Q: The target is TcyN, a bacterial L-cystine import ATP-binding protein: MLELKNIHKSFGEREILSGVNLKLEKGNVYTLMGANGSGKTTLFNIITNFLKADKGAVFFKKKRIDNLSPVTINSLGITRTFQNLRLIEGLTVKENILLAFKGNKGEKIWNALLPGIFLKDDKNSFEQKANEIIRKVFLDDVAESNAGEISYGQQKLLTLGCCLANDADLLLLDEPVAGINPIYWGKIITIINEVKAVGKTILLIEHHADFIKTISDALLFLNDGTLNIFDDYNQLRNNPQAQEAYL

The starting nanobody, numbered sequentially along its chain, is: EVQLVESGGGLVQPGGSLRLSCAASGRTLSDLNMAWFRQAPGQEREFVAGILSSGRVTLYADSVRGRFTNSRDNSKNTLYLQMNSLRAEDTAVYYCAAADRFYVLYYDMAFFYDYWGQGTLVTVSS

The two are predicted to dock like this:
Amino acid sequence: MLELKNIHKSFGEREILSGVNLKLEKGNVYTLMGANGSGKTTLFNIITNFLKADKGAVFFKKKRIDNLSPVTINSLGITRTFQNLRLIEGLTVKENILLAFKGNKGEKIWNALLPGIFLKDDKNSFEQKANEIIRKVFLDDVAESNAGEISYGQQKLLTLGCCLANDADLLLLDEPVAGINPIYWGKIITIINEVKAVGKTILLIEHHADFIKTISDALLFLNDGTLNIFDDYNQLRNNPQAQEAYL
Amino acid sequence: EVQLVESGGGLVQPGGSLRLSCAASGRTLSDLNMAWFRQAPGQEREFVAGILSSGRVTLYADSVRGRFTNSRDNSKNTLYLQMNSLRAEDTAVYYCAAADRFYVLYYDMAFFYDYWGQGTLVTVSS
């Protein structure tokens, strides 16, 4: 699915990534862990070519992608979230989802929203798809509310809904439970499990042990510029280098 | 091919106002999602404001919300940015940009846009 070969990255004199190798298998949930400043977001930026690696190559479905634009990489089947939300606060939950559909050039969806020129069949199809995603992300009760008027936890769910509308094969999730009330963790876990159940692959950044234990098929620990893989949280916790890094 | 030409930049005092124009040719604004970006010396280009192809959805960076207004005139194929309550930190070269696609998670990133103007300088100084 995704492969990183010998990825290096430095910022000035500080080497953040020192020959990172990674291979993700289709249909699994991987959790990327490491201390703040260990290079987790840098690795996401390199995978999506928001940031160019100094050395190495990135492959997706055996195609080299580190020379492609982030938009082209998204069209190939990789989408990501960011720590800061990118929702359109003045539009409703449903309208944000409608704008997230893959291949939307603004014509078909915007024609469905324009008075007097809506194509009835297109509007019904997109609206049905949007309503299905809204249900999957637990936003039924607020579907007609503006995205700026719902809680931060609900905005996190809406961001996941936008990722689902894009229909990517690999989802890169940047701290999907950070800064939200733990009551939303169960909902996010449910969404992740449903995405995995349909054969999609997830790589996520998190640090909350209880969340990580629940959703991860494997753990990736980024430390001192290198990446190690563990089968589960207990294997990671019992590793002397991981214990030392957290002190 | 889309060509974009910005105008309306200049020197203005803090608290003042300016209106930038972006004249488009080669394609109509109803086919394009458009944005304003700005770049201060030594900085990366940053998103300022956007308007989607329908003209009904406008987008603003937090730093300019409430002070800047994005609009367009389809009969003149021209995008406008009304800038009020200008501050020293608004000093930058302002660029008009366009794309024929939209994605809610990438719309505020410069790589998303295929067509760019040459820019117009706005200086806010007493």

All structures and binding effects here are computed, not measured.

The first trial changes the binder's S to I at position 54 in CDR2, and L to F at 105 and M to E at 109 in CDR3. S54 has no consistent contact, L105 only grazes the target, and M109 rests on target F50 and F82. What happens?

A: Together they are predicted to strengthen binding and are carried forward. The binder repositions: I54 reaches target L91, F105 lies against I88, N96, L99 and A100, and E109 keeps F50 while forming a salt bridge with R86. Hydrophobic burial and charge pairing could both contribute.

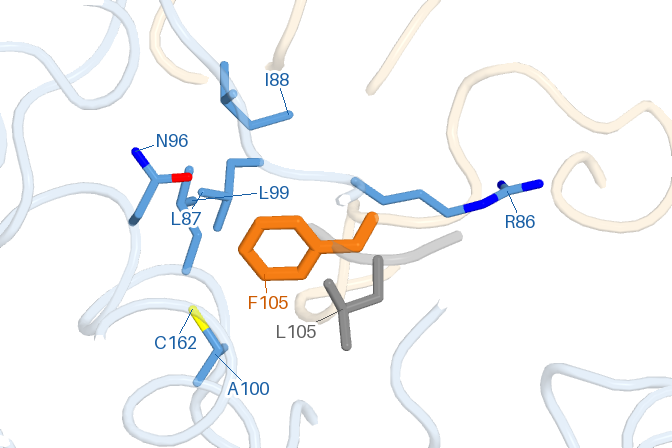
L to F at 105 near target I88, N96, L99 and A100, with the old side chain gray, the new one orange and target residues blue. Only one of the repeated predictions is pictured each time, with dashes for its possible hydrogen bonds; the text follows the consensus of the predictions, so the two can differ.

Q: What about R to V at position 101 in CDR3, where the arginine touches target V71?

A: Predicted binding weakens. Valine meets target N104 instead, and the binder shifts, separating I54 from target L91. Arginine's reach to V71 may help steady this arrangement.

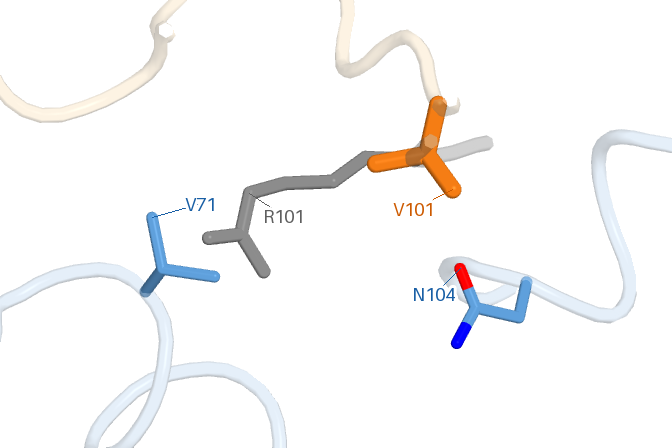
R to V at 101, with target V71 and N104.

Q: Binder F105 contacts target I88, N96, L99 and A100. What does F to M at position 105 do?

A: It is predicted to weaken binding. Methionine gives up those partners for target F82, suggesting that a flexible chain fills this largely hydrophobic site less well than a phenyl ring.

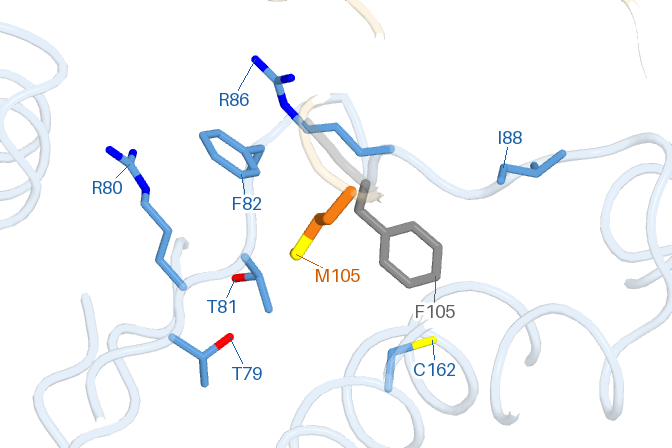
F to M at 105, with target F82, R86 and I88.

Q: And I to V at position 54, where the isoleucine touches target L91?

A: Predicted binding is essentially unchanged, so isoleucine stays. Valine finds target L99 and W110, apparently trading one hydrophobic contact for comparable ones.

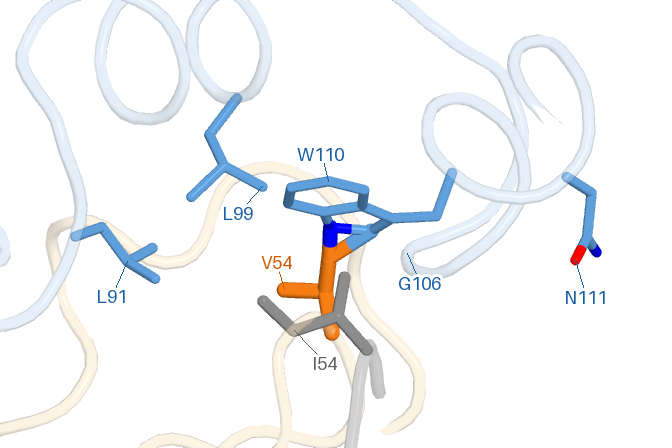
I to V at 54, with target L91, L99 and W110.

Q: Binder E109 touches target F50 and pairs with R86. How does E to P at position 109 fare?

A: This is predicted to weaken binding greatly, and no reliable bound arrangement emerges. Proline removes the charge and constrains the backbone, either of which might disrupt CDR3.

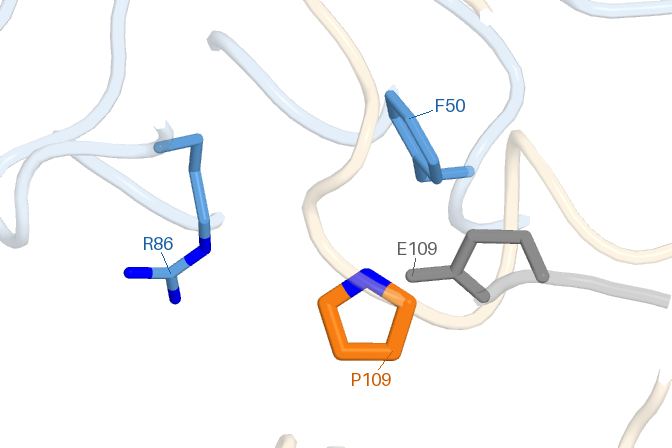
E to P at 109, with target F50 and R86.

Q: In CDR2, L52 rests against target I88. What follows from L to Y at position 52?

A: Predicted binding is far weaker, and the binder cannot be placed with confidence. Tyrosine's hydroxyl or extra length may fit poorly on this hydrophobic surface, but there are no dependable contacts to check.

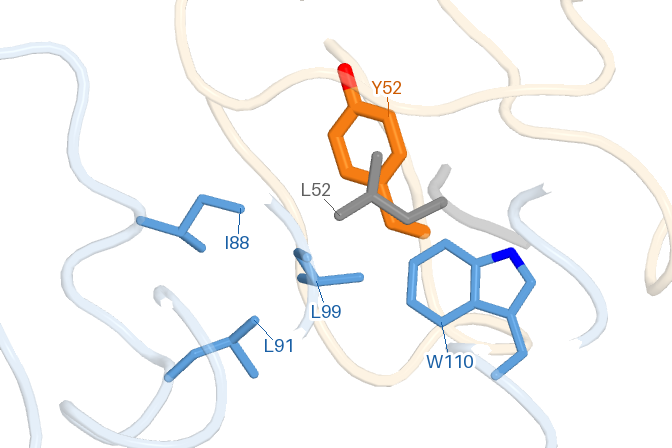
L to Y at 52, with target I88, L91 and L99.

Q: G55 in CDR2 has no lasting contact with the target. What about G to R at position 55?

A: The substitution is predicted to strengthen binding and is kept. Arginine lies along target L91 and E95 and forms a salt bridge with E95, probably exploiting a charge that glycine leaves unpaired.

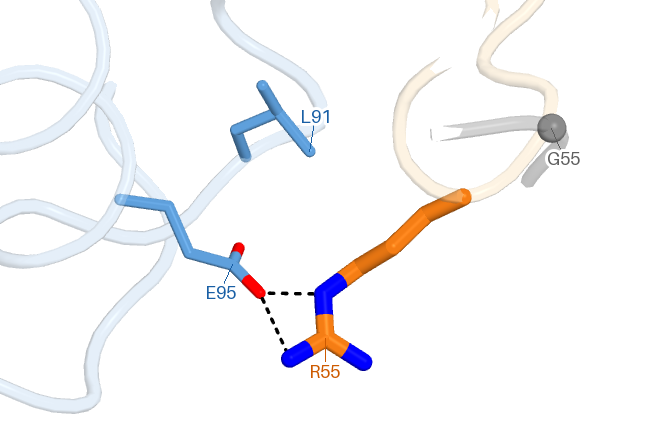
G to R at 55, with target L91 and E95.

Q: The next trial combines R to K at position 27 in CDR1, I to V at 54 and F to Y at 105. R27 makes no regular contact, I54 touches target L91 and L99, and F105 touches I88, N96, L99 and A100. The result?

A: The set is predicted to weaken binding. K27 remains unengaged and V54 keeps only target L99. Y105 leaves phenylalanine's site, contacting target F82 and hydrogen bonding to the R80 backbone. That resembles methionine's move and makes position 105 a suspect, though it is not isolated here.

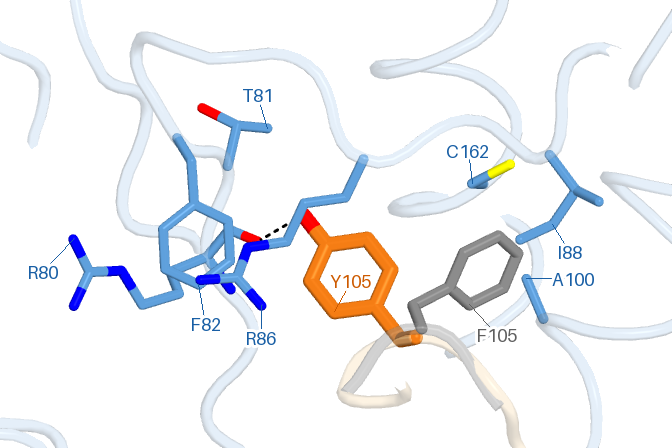
F to Y at 105, with target R80, F82, I88 and A100.

Q: What about L to Q at position 59 in CDR2, R to Y at 101 and Y to R at 103? L59 has no stable partner, R101 touches target V71, and Y103 touches target A100.

A: Binding is predicted to weaken. The binder moves, with Q59 hydrogen bonding to the backbone of target L87 and E89, Y101 meeting G106, and R103 hydrogen bonding to N74 and S75. Binder V104 and F105 both lose target I88, so the polar gains may not repay the lost packing.

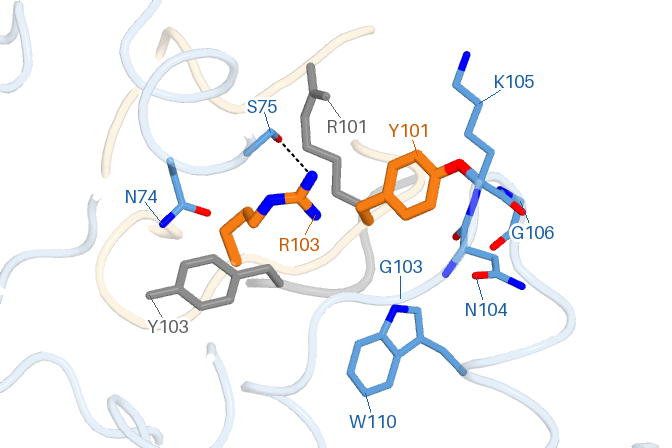
Y to R at 103 and R to Y at 101, with target N74, S75 and G106.

Q: With R55 present, what does R to V at position 101 do? R101 still touches target V71.

A: Again it is predicted to weaken binding. Valine merely brushes target K105, while binder L52 loses target I88 and I54 loses L99. Losing the V71 contact may loosen packing elsewhere.

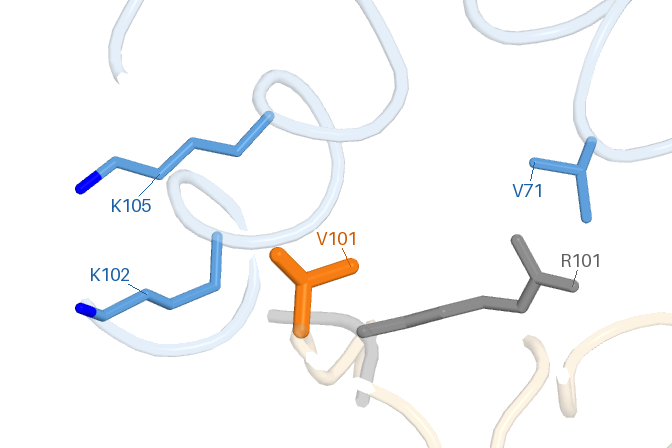
R to V at 101, with target V71 and K105.

Q: Now take L to Y at position 59, F to S at 102 and Y to F at 106. L59 is unengaged, F102 touches target L98 and L99, and Y106 touches F50, P70, V71 and F82. What is the effect?

A: Predicted binding falls below that of the best design so far. Y59 skims target I88, S102 keeps L99 and hydrogen bonds to the N104 backbone, and F106 contacts F50, V71 and N74. Binder F105 loses target I88, N96 and L99. Reduced hydrophobic packing is a plausible cause, with no single substitution clearly responsible.

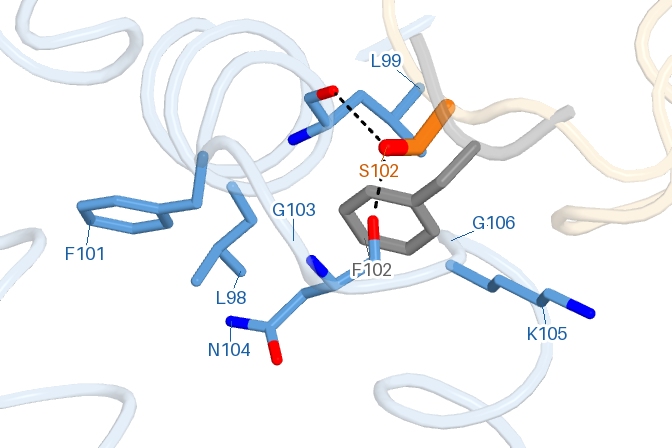
F to S at 102, with target L98, L99 and N104.

Q: Y107 in CDR3 leans on target I88. How about Y to W at position 107?

A: Tryptophan is predicted to strengthen binding and is carried forward. As the binder resettles, W107 keeps target I88, adds R86 and hydrogen bonds to the R86 backbone. Gripping this target loop more fully probably helps.

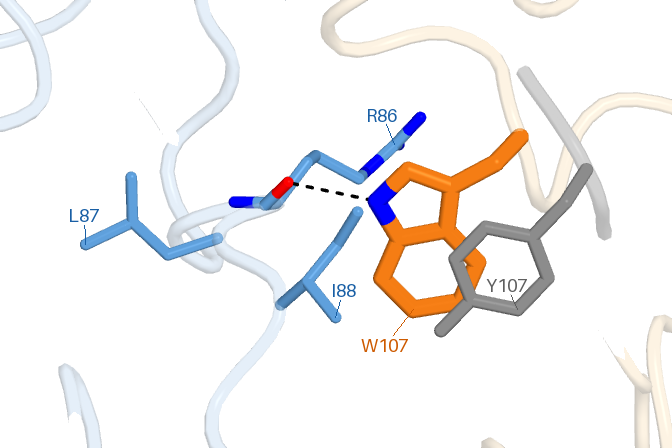
Y to W at 107, with target R86, L87 and I88.

Q: Binder F102 now contacts target I88 and L99. What about F to V at position 102?

A: Predicted binding holds about level, and phenylalanine stays. Valine keeps only target L99, while CDR2 gains contacts with G90 and L91, possibly compensating. A ring seems unnecessary here.

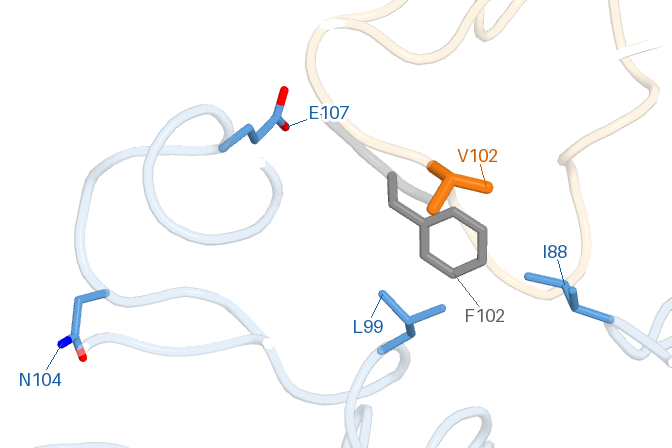
F to V at 102, with target I88 and L99.

Q: Consider L to F at position 52, F to I at 102 and W to R at 107. L52 touches target I88, F102 touches I88 and L99, and W107 holds R86 and I88. How do they fare?

A: The combination is predicted to strengthen binding and becomes the best design so far. F52 keeps target I88, I102 keeps L99, and R107 preserves tryptophan's contacts despite bringing a like charge near R86. The binder shifts, I54 gains target L91 and E95, and R55 hydrogen bonds to the G90 backbone. Better CDR2 seating may explain the gain, but no substitution can be credited alone.

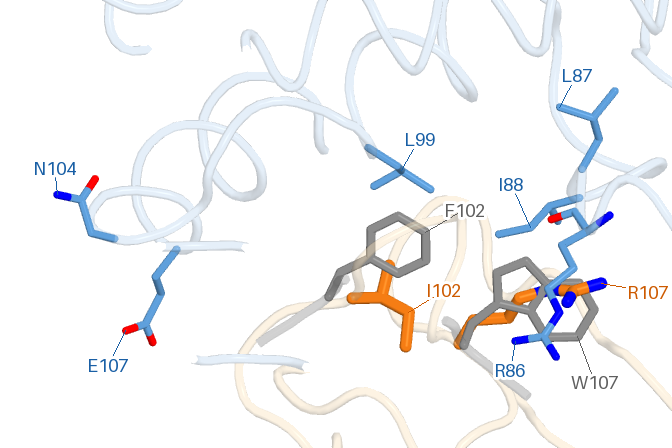
W to R at 107 and F to I at 102, with target R86, I88 and L99.

Q: Binder R101 now touches target G103. What does R to V at position 101 do here?

A: Predicted binding hardly changes, so arginine remains. Valine grazes target N104 and K105, while binder F112 and D114 engage K105, the latter through a salt bridge. These gains may compensate, and arginine no longer has a V71 contact to lose.

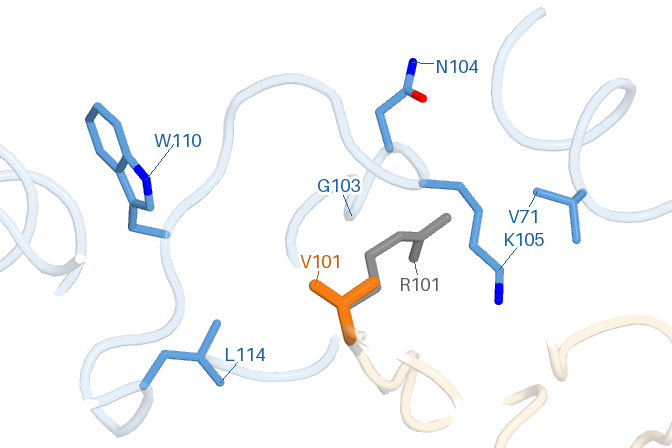
R to V at 101, with target G103, N104 and K105.

Q: Which design is best overall?

A: The one from trial 14, predicted to bind far more strongly than the start, with a confidently modelled interface: EVQLVESGGGLVQPGGSLRLSCAASGRTLSDLNMAWFRQAPGQEREFVAGIFSIRRVTLYADSVRGRFTNSRDNSKNTLYLQMNSLRAEDTAVYYCAAADRIYVFYRDEAFFYDYWGQGTLVTVSS

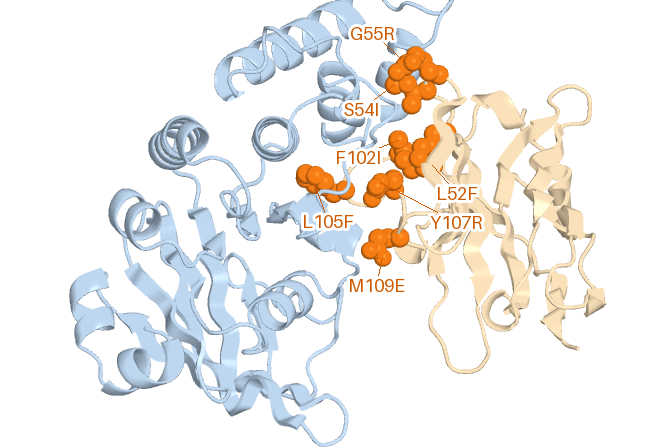
The whole final complex, with the target pale blue, the binder pale orange and side chains that differ from the start as orange spheres.

Q: What does this target want from a binder?

A: The predictions favor a hydrophobic CDR3 core with charged partners alongside. Binder I102 and V104 cover target L99, while F105 ends up against T159, C162 and C163. Aromatic Y106 and F111 cover target F50, P70 and V71, and Y103 hydrogen bonds to T79 and N166. Acidic D108 and E109 pair with target R86, whose backbone accepts a hydrogen bond from tryptophan or arginine at 107.

In CDR2, they favor leucine or phenylalanine at 52 against target I88, a branched hydrophobic residue at 54, and arginine at 55 for target E95.

They disfavor proline at 109, tyrosine at 52, methionine and possibly tyrosine at 105, and valine at 101 wherever arginine reaches target V71. New hydrogen bonds that come at the expense of hydrophobic packing also appear to be a poor trade.